Engineer: How does an antibody grip a site where acidic side chains and exposed loop backbone lie beside greasy helical leucines? The target is the toxin component of a Fic family toxin-antitoxin system.

Target sequence: MSQPDPHQPPRIDVPFLLHAAERLPGDPQVDDLGPLYAAVERMYARAMDRDIYSSPHLKAAALLQTLVKLPCLEHSNEAFAWHSAEAFLALSGHPLSYPPKDAVALVHDASAGSLGIARIARQLRDWTTT

Starting Fv: VH: QVQLVQSGAEVKKPGASVKVSCKGSGYEFWLINIHWVRQAPGQRLEWIGEIKPYLLKTTYNQKFKGRVTLTVDISASTAYMELSSLRSEDTAVYYCARIRSRKEDYIWGQGTLVTVSS VL: DVVMTQSPLSLPVTPGEPASISCRSSQSLQLNPDIHLLNWYLQKPGQSPQLLIYGASNRASGVPDRFSGSGSGTDFTLKISRVEAEDVGVYYCMQALQTPYTFGQGTKVEIK

Structure prediction before any mutation:
Amino acid sequence: MSQPDPHQPPRIDVPFLLHAAERLPGDPQVDDLGPLYAAVERMYARAMDRDIYSSPHLKAAALLQTLVKLPCLEHSNEAFAWHSAEAFLALSGHPLSYPPKDAVALVHDASAGSLGIARIARQLRDWTTT
Amino acid sequence: QVQLVQSGAEVKKPGASVKVSCKGSGYEFWLINIHWVRQAPGQRLEWIGEIKPYLLKTTYNQKFKGRVTLTVDISASTAYMELSSLRSEDTAVYYCARIRSRKEDYIWGQGTLVTVSS
Amino acid sequence: DVVMTQSPLSLPVTPGEPASISCRSSQSLQLNPDIHLLNWYLQKPGQSPQLLIYGASNRASGVPDRFSGSGSGTDFTLKISRVEAEDVGVYYCMQALQTPYTFGQGTKVEIK
């Protein structure tokens, strides 16, 4: 009996992100679905038979950055970006441990455009408990 | 440009049901929540519920639990509210609306008067 | 349910003068220091409601700058700096923090 490949994290999709948004306090209205599709397409982009974002942490960084730069919710877009990235990493076997204020600072810096994907991914990897 | 156009006024007897339609145009109907709100004569606005067409998910005010059903027909760009077991207290103008968004297109339908009388 | 209480319920005004409407909620409407889930609507005579203010203090598109909203927690205020004849109608506050979303009783603004 074959088992799912433990080295291939589950692929997330737009419904995953919509459920993540519904769990936010105040249940913010989704104003634009486009950024959700863009985020998923970015995470799983391929070129020349290779993933552009080859690790779960690089995929999570791409997700986080896309959601903070292209706001899609009535409110709470920074919290949405963080929780979505954290949930993806947890689903992928990479739970995080971090001071909450440092996560807020990371998301603020990503929103301001001062952090590239590699820097975000490194910080997420440094916070990974396993 | 963005419009919500509702079905016409209805007169019903107690115990009957009413189904009000709300046709959206000028936007991608399936992307945005539709809320239903009523206003009885001389009373405040009262939220009935909402439907998220993209998830086919409904949330109801518990005051109407068991009596209200919200549905959509995405291909017709139309939302429906059905209220059953009507009472005289259900006499009101019923609105469909896009009432929560940071976008400019906050729009209410023109309202549908439902009169419940014996 | 979150109870919304407006005052006054009737507000006769002279054109050109300021007006102020209070709205109080039975629970805090604040998600964080920057986000308050309180909206203001105007229902002009014979019309559907229209949004004036969202998030306690943000004017909706096309709303004149004589309208302003303020407040936090449980206490909110809508101000009209200079009332015009077109501002008559019933003003409602609404909380959008939790279902069921609830409205105040309304404040009828009319020219005296």

Analyst: Every structure and outcome here is computed by a prediction model, with nothing measured in a lab. Numbering runs sequentially along each chain, not by an antibody scheme. Binder residues carry VH or VL, and the rest belong to the target. Each variant is compared with the template, the best design so far.

Engineer: Is the VL N32P variant expected to bind less well than the start?

Analyst: No, better binding is expected, and it becomes the template. Neither residue at this CDR-L1 position keeps a contact with the target, but VH Y54 now rests against L33, and VH R100 against E74. Proline restricts the backbone, so it may help indirectly by shaping the loop.

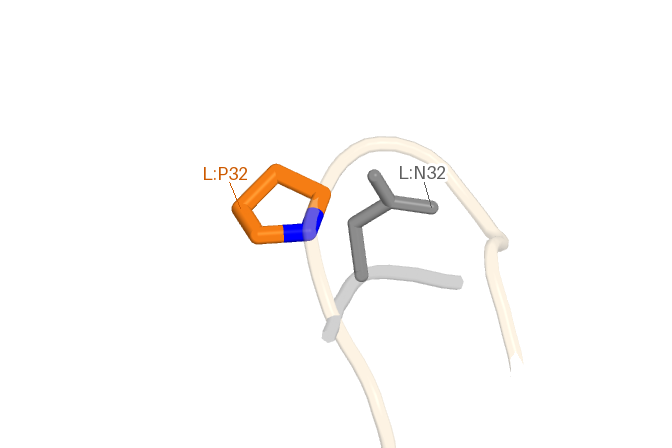
VL N32P, with no target residue near enough to draw; close-ups show the old side chain in gray, the new in orange and target residues in blue. Throughout, dashed lines are the polar contacts of just the one model drawn; the text goes by what most predictions agree on, which may be fewer bonds.

Engineer: How does VH K52R + VH S101T change predicted affinity?

Analyst: It probably lowers it, so the template stays. In CDR-H2, arginine keeps lysine's salt bridges to E22 and D27. In CDR-H3, serine grazes D31 and E74, and threonine only E74. VL L97 even gains a backbone hydrogen bond with G26. These contacts don't explain the drop, and neither change can be blamed alone.

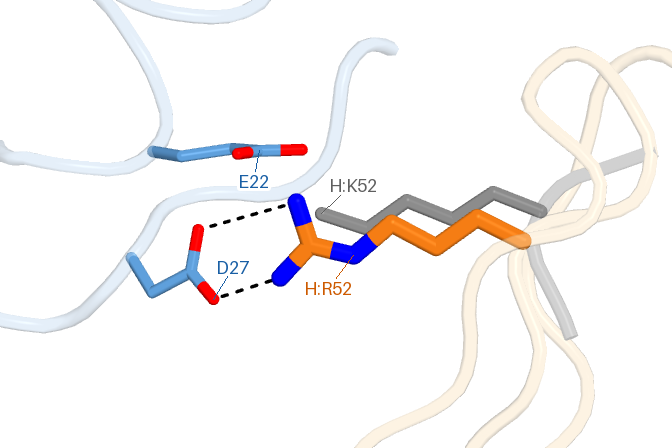
VH K52R beside target E22 and D27.

Engineer: Determine whether modelled binding rises after VH W30Y.

Analyst: No, predicted binding stays flat, and tryptophan remains. Either ring in CDR-H1 lies against L33, which suggests that a smaller aromatic can cover this leucine. VH Y54 loses its contact with L33 and VH R100 its contact with Q29, at no evident cost.

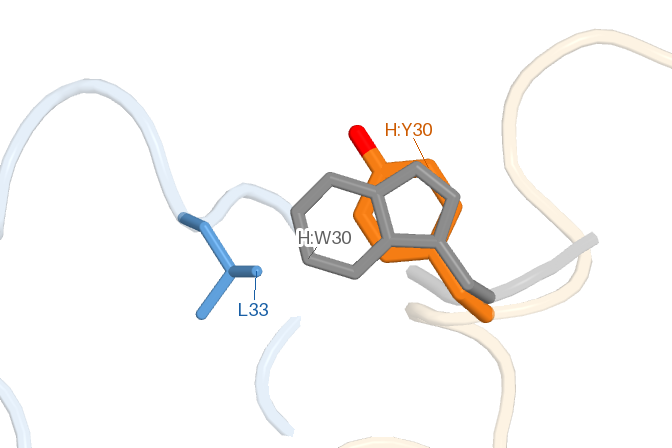
VH W30Y beside target L33.

Engineer: Is VL L37I predicted to bind less well than the template?

Analyst: Yes, weaker binding is predicted, so leucine stays. Both isomers meet H75 from CDR-L1, but VH R100 no longer leans on Q29. Isoleucine branches closer to the backbone, which may disturb the fit nearby.

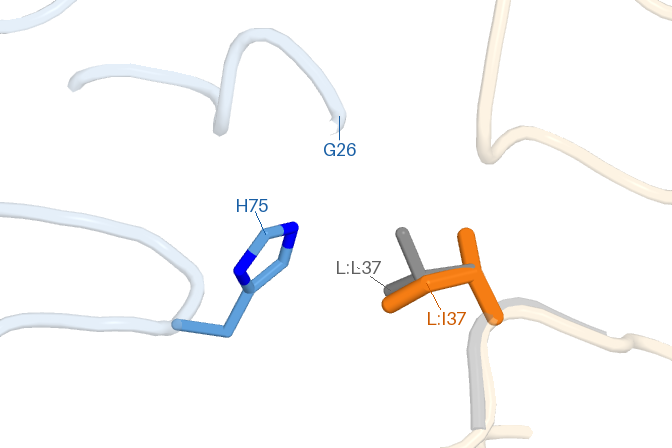
VL L37I with target G26 and H75.

Engineer: What does VH I32F + VL A96T do to computed affinity?

Analyst: It probably raises it, and both changes enter the template. In CDR-H1, isoleucine skims V30 and D31, while phenylalanine skims Q29 and D31. In CDR-L3, alanine and threonine alike only brush G26, but the adjacent VL L97 gains a backbone-to-backbone hydrogen bond with that glycine. Better loop positioning is plausible, though the credit can't be divided.

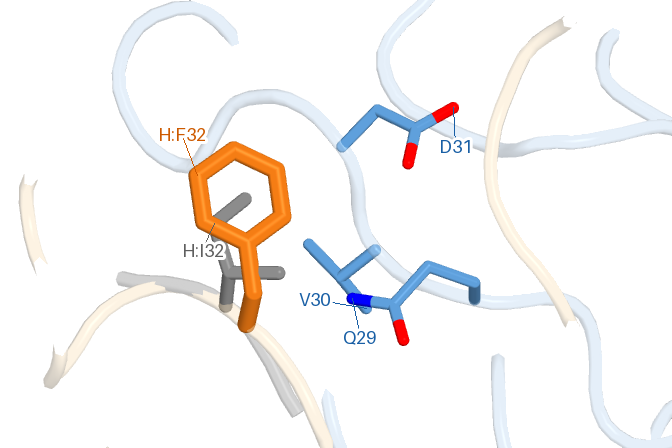
VH I32F with target Q29, V30 and D31.

Engineer: Does modelled binding rise after VH R100T?

Analyst: No, it is predicted to fall, and arginine stays. From CDR-H3, arginine forms a salt bridge with E74 and hydrogen bonds to the backbone of G26 and D27. Threonine offers only a hydrogen bond to E74. VH S101 picks up bonds to E74, while VH R102 loses its bond to the P71 backbone. Threonine seems too short to span the two target loops.

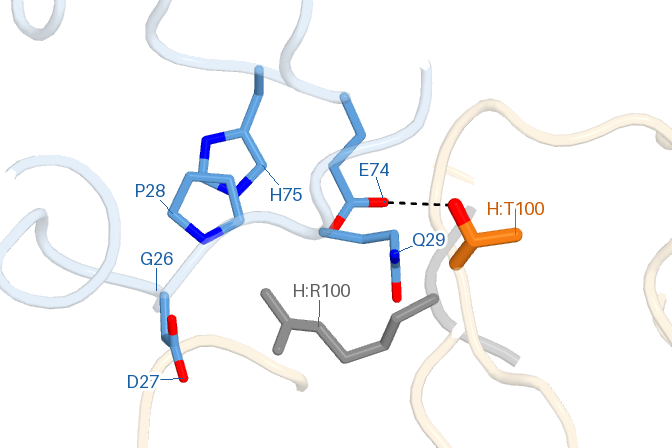
VH R100T among target G26, D27, P28, Q29, E74 and H75.

Engineer: Is weaker binding expected from VL L31A + VL T96A?

Analyst: Yes, weaker binding is expected, and neither is kept. Alanine at VL 31 still meets P25, as leucine does, and VL 96 stays at the fringe of G26. Less nonpolar surface against the proline could matter, but so could giving up the threonine.

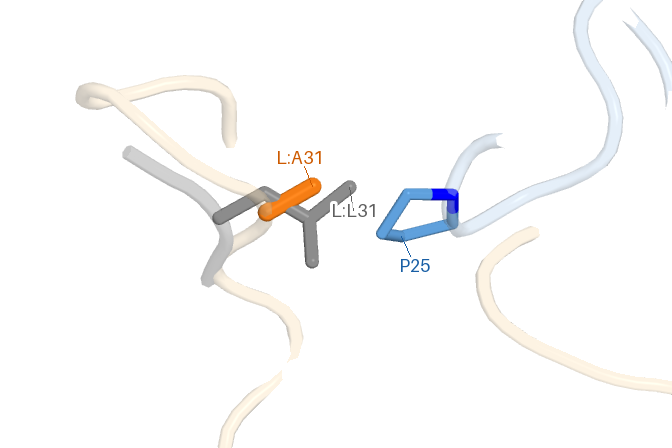
VL L31A beside target P25.

Engineer: How does VH L55F affect predicted affinity?

Analyst: It probably lowers it, so the template is unchanged. Both side chains sit against L18 from CDR-H2, but VH K57 loses its close packing with E22. The bulkier ring may fit this helix face poorly and displace the nearby lysine.

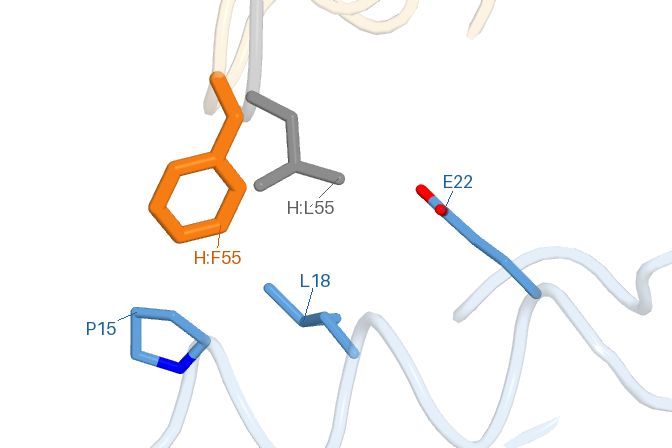
VH L55F with target P15, L18 and E22.

Engineer: Determine whether computed binding rises with VH L31Q.

Analyst: Yes, it rises in the prediction, and glutamine joins the template. This CDR-H1 position touches L33 before and after, so the contacts don't explain the gain. Perhaps glutamine keeps the contact through its stem while offering water a polar tip.

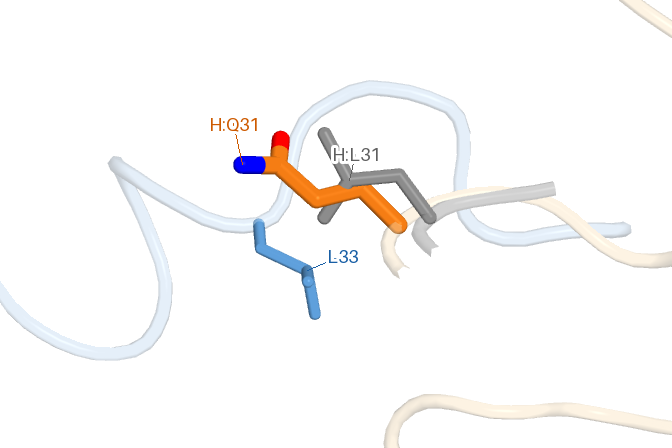
VH L31Q beside target L33.

Engineer: Is VH R102Y expected to bind less well than the template?

Analyst: No, better binding is predicted, and tyrosine is carried forward. Arginine in CDR-H3 holds D31 by a salt bridge and a backbone hydrogen bond, bonds to the P71 backbone, and lies against both residues and E74. Tyrosine instead rests on H75 and bonds to E74 through its own backbone.

The neighbors rearrange too. VH R100 lets go of G26, D27 and Q29 and takes up a salt bridge with D31, while VH I99 and VH S101 gain backbone hydrogen bonds to Q29 and E74, respectively. The benefit may come from this reseating of the whole loop, which still leaves D31 a positive partner.

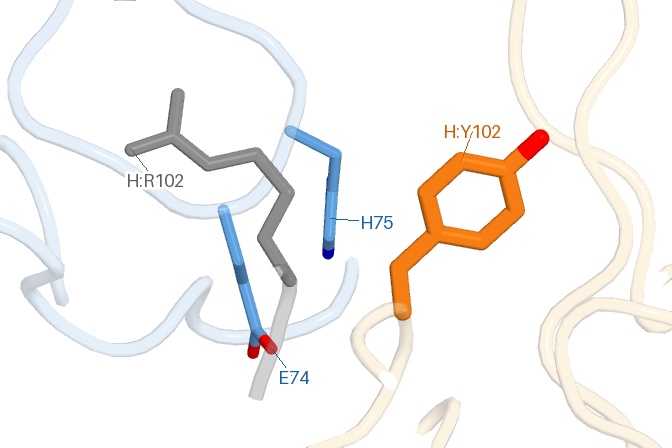
VH R102Y with target E74 and H75, the old binder laid onto the new pose.

Engineer: How does VH S101N change modelled affinity?

Analyst: It probably lowers it, and serine stays. Both residues bond to E74 through backbone and side chain. Asparagine also presses against E74 and bonds to the backbone of G26 and D27, so the contacts alone don't account for the loss. Crowding in CDR-H3, or the cost of stripping water from an amide, may outweigh the extra bonds.

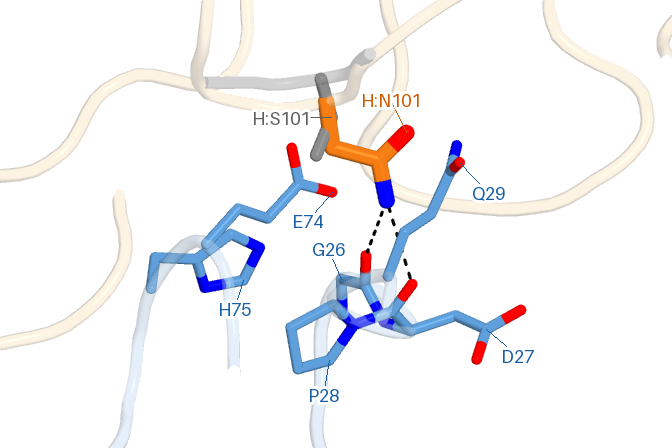
VH S101N among target G26, D27, P28, Q29, E74 and H75.

Engineer: Is binding expected to rise after VH Y54S + VL L31V?

Analyst: No, predicted binding falls steeply, and both are dropped. The CDR-H2 tyrosine covers L18, V30 and L33, whereas serine scarcely reaches L33, and VH L55 loses touch with H19. Valine in CDR-L1 keeps leucine's contact with P25. Uncovering the hydrophobic patch looks the likelier cause, but no variant separates the two changes.

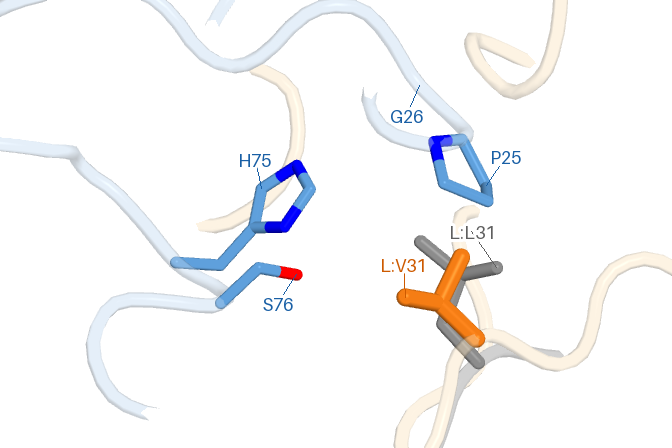
VL L31V with target P25, G26, H75 and S76.

Engineer: Is weaker binding predicted for VH R100Y?

Analyst: No, comparable binding is predicted, so arginine remains. Its salt bridges to D31 and E74 give way to a ring lying against Q29 and E74. VH N33 gains a hydrogen bond to Q29, and VH K103 settles against D31. Set beside threonine's result, this suggests that reach matters more than charge here, although the templates differ.

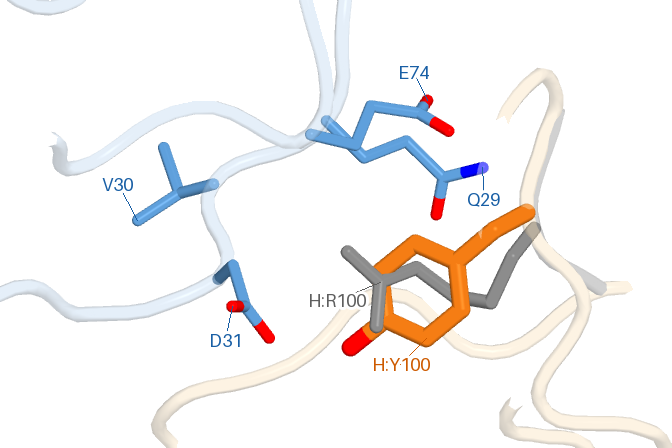
VH R100Y with target Q29, V30, D31 and E74.

Engineer: What does VH K57R do to predicted affinity?

Analyst: It probably leaves it unchanged, and lysine stays. Either CDR-H2 side chain lies along E22 and forms a salt bridge with it, so a long, positive residue of either kind appears to serve.

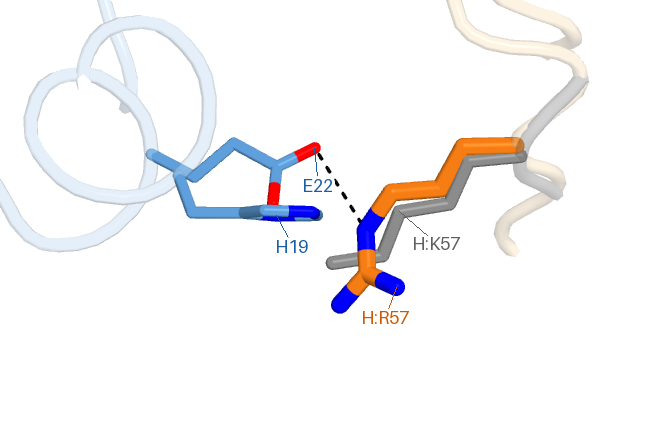
VH K57R with target H19 and E22.

Engineer: Which design comes out best overall?

Analyst: The one carrying VH L31Q + VH I32F + VH R102Y + VL N32P + VL A96T. It is predicted to bind far better than the start, and its interface is modelled with confidence.

Its sequence: VH: QVQLVQSGAEVKKPGASVKVSCKGSGYEFWQFNIHWVRQAPGQRLEWIGEIKPYLLKTTYNQKFKGRVTLTVDISASTAYMELSSLRSEDTAVYYCARIRSYKEDYIWGQGTLVTVSS VL: DVVMTQSPLSLPVTPGEPASISCRSSQSLQLPPDIHLLNWYLQKPGQSPQLLIYGASNRASGVPDRFSGSGSGTDFTLKISRVEAEDVGVYYCMQTLQTPYTFGQGTKVEIK

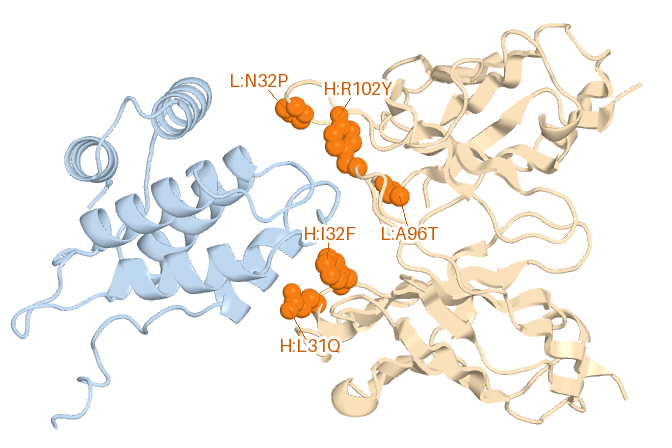
The final complex, with the target pale blue, the binder pale orange and side chains that differ from the start as orange spheres.

Engineer: What does this target want from a binder?

Analyst: The predictions favor nonpolar cover for L18, V30 and L33, supplied by VH Y54, VH L55 and tryptophan or tyrosine at VH 30, with glutamine preferred to leucine at VH 31. The acidic residues draw long, positive side chains: VH K52 for E22 and D27, lysine or arginine at VH 57 for E22, VH R100 for D31 and E74, and VH K103 for D31. Charge isn't needed throughout CDR-H3, since tyrosine matches arginine at VH 100 and beats it at VH 102, where the loop's backbone bonds to Q29 and E74.

On the light chain, they favor VL L31 against P25, VL L37 alongside VL I35 against H75, and proline at VL 32. VH F32 and VL T96 are supported as a pair.

They disfavor a short threonine at VH 100, extra bulk such as asparagine at VH 101 or phenylalanine at VH 55, and isoleucine at VL 37. Above all, they argue against shrinking VH Y54 and VL L31 together.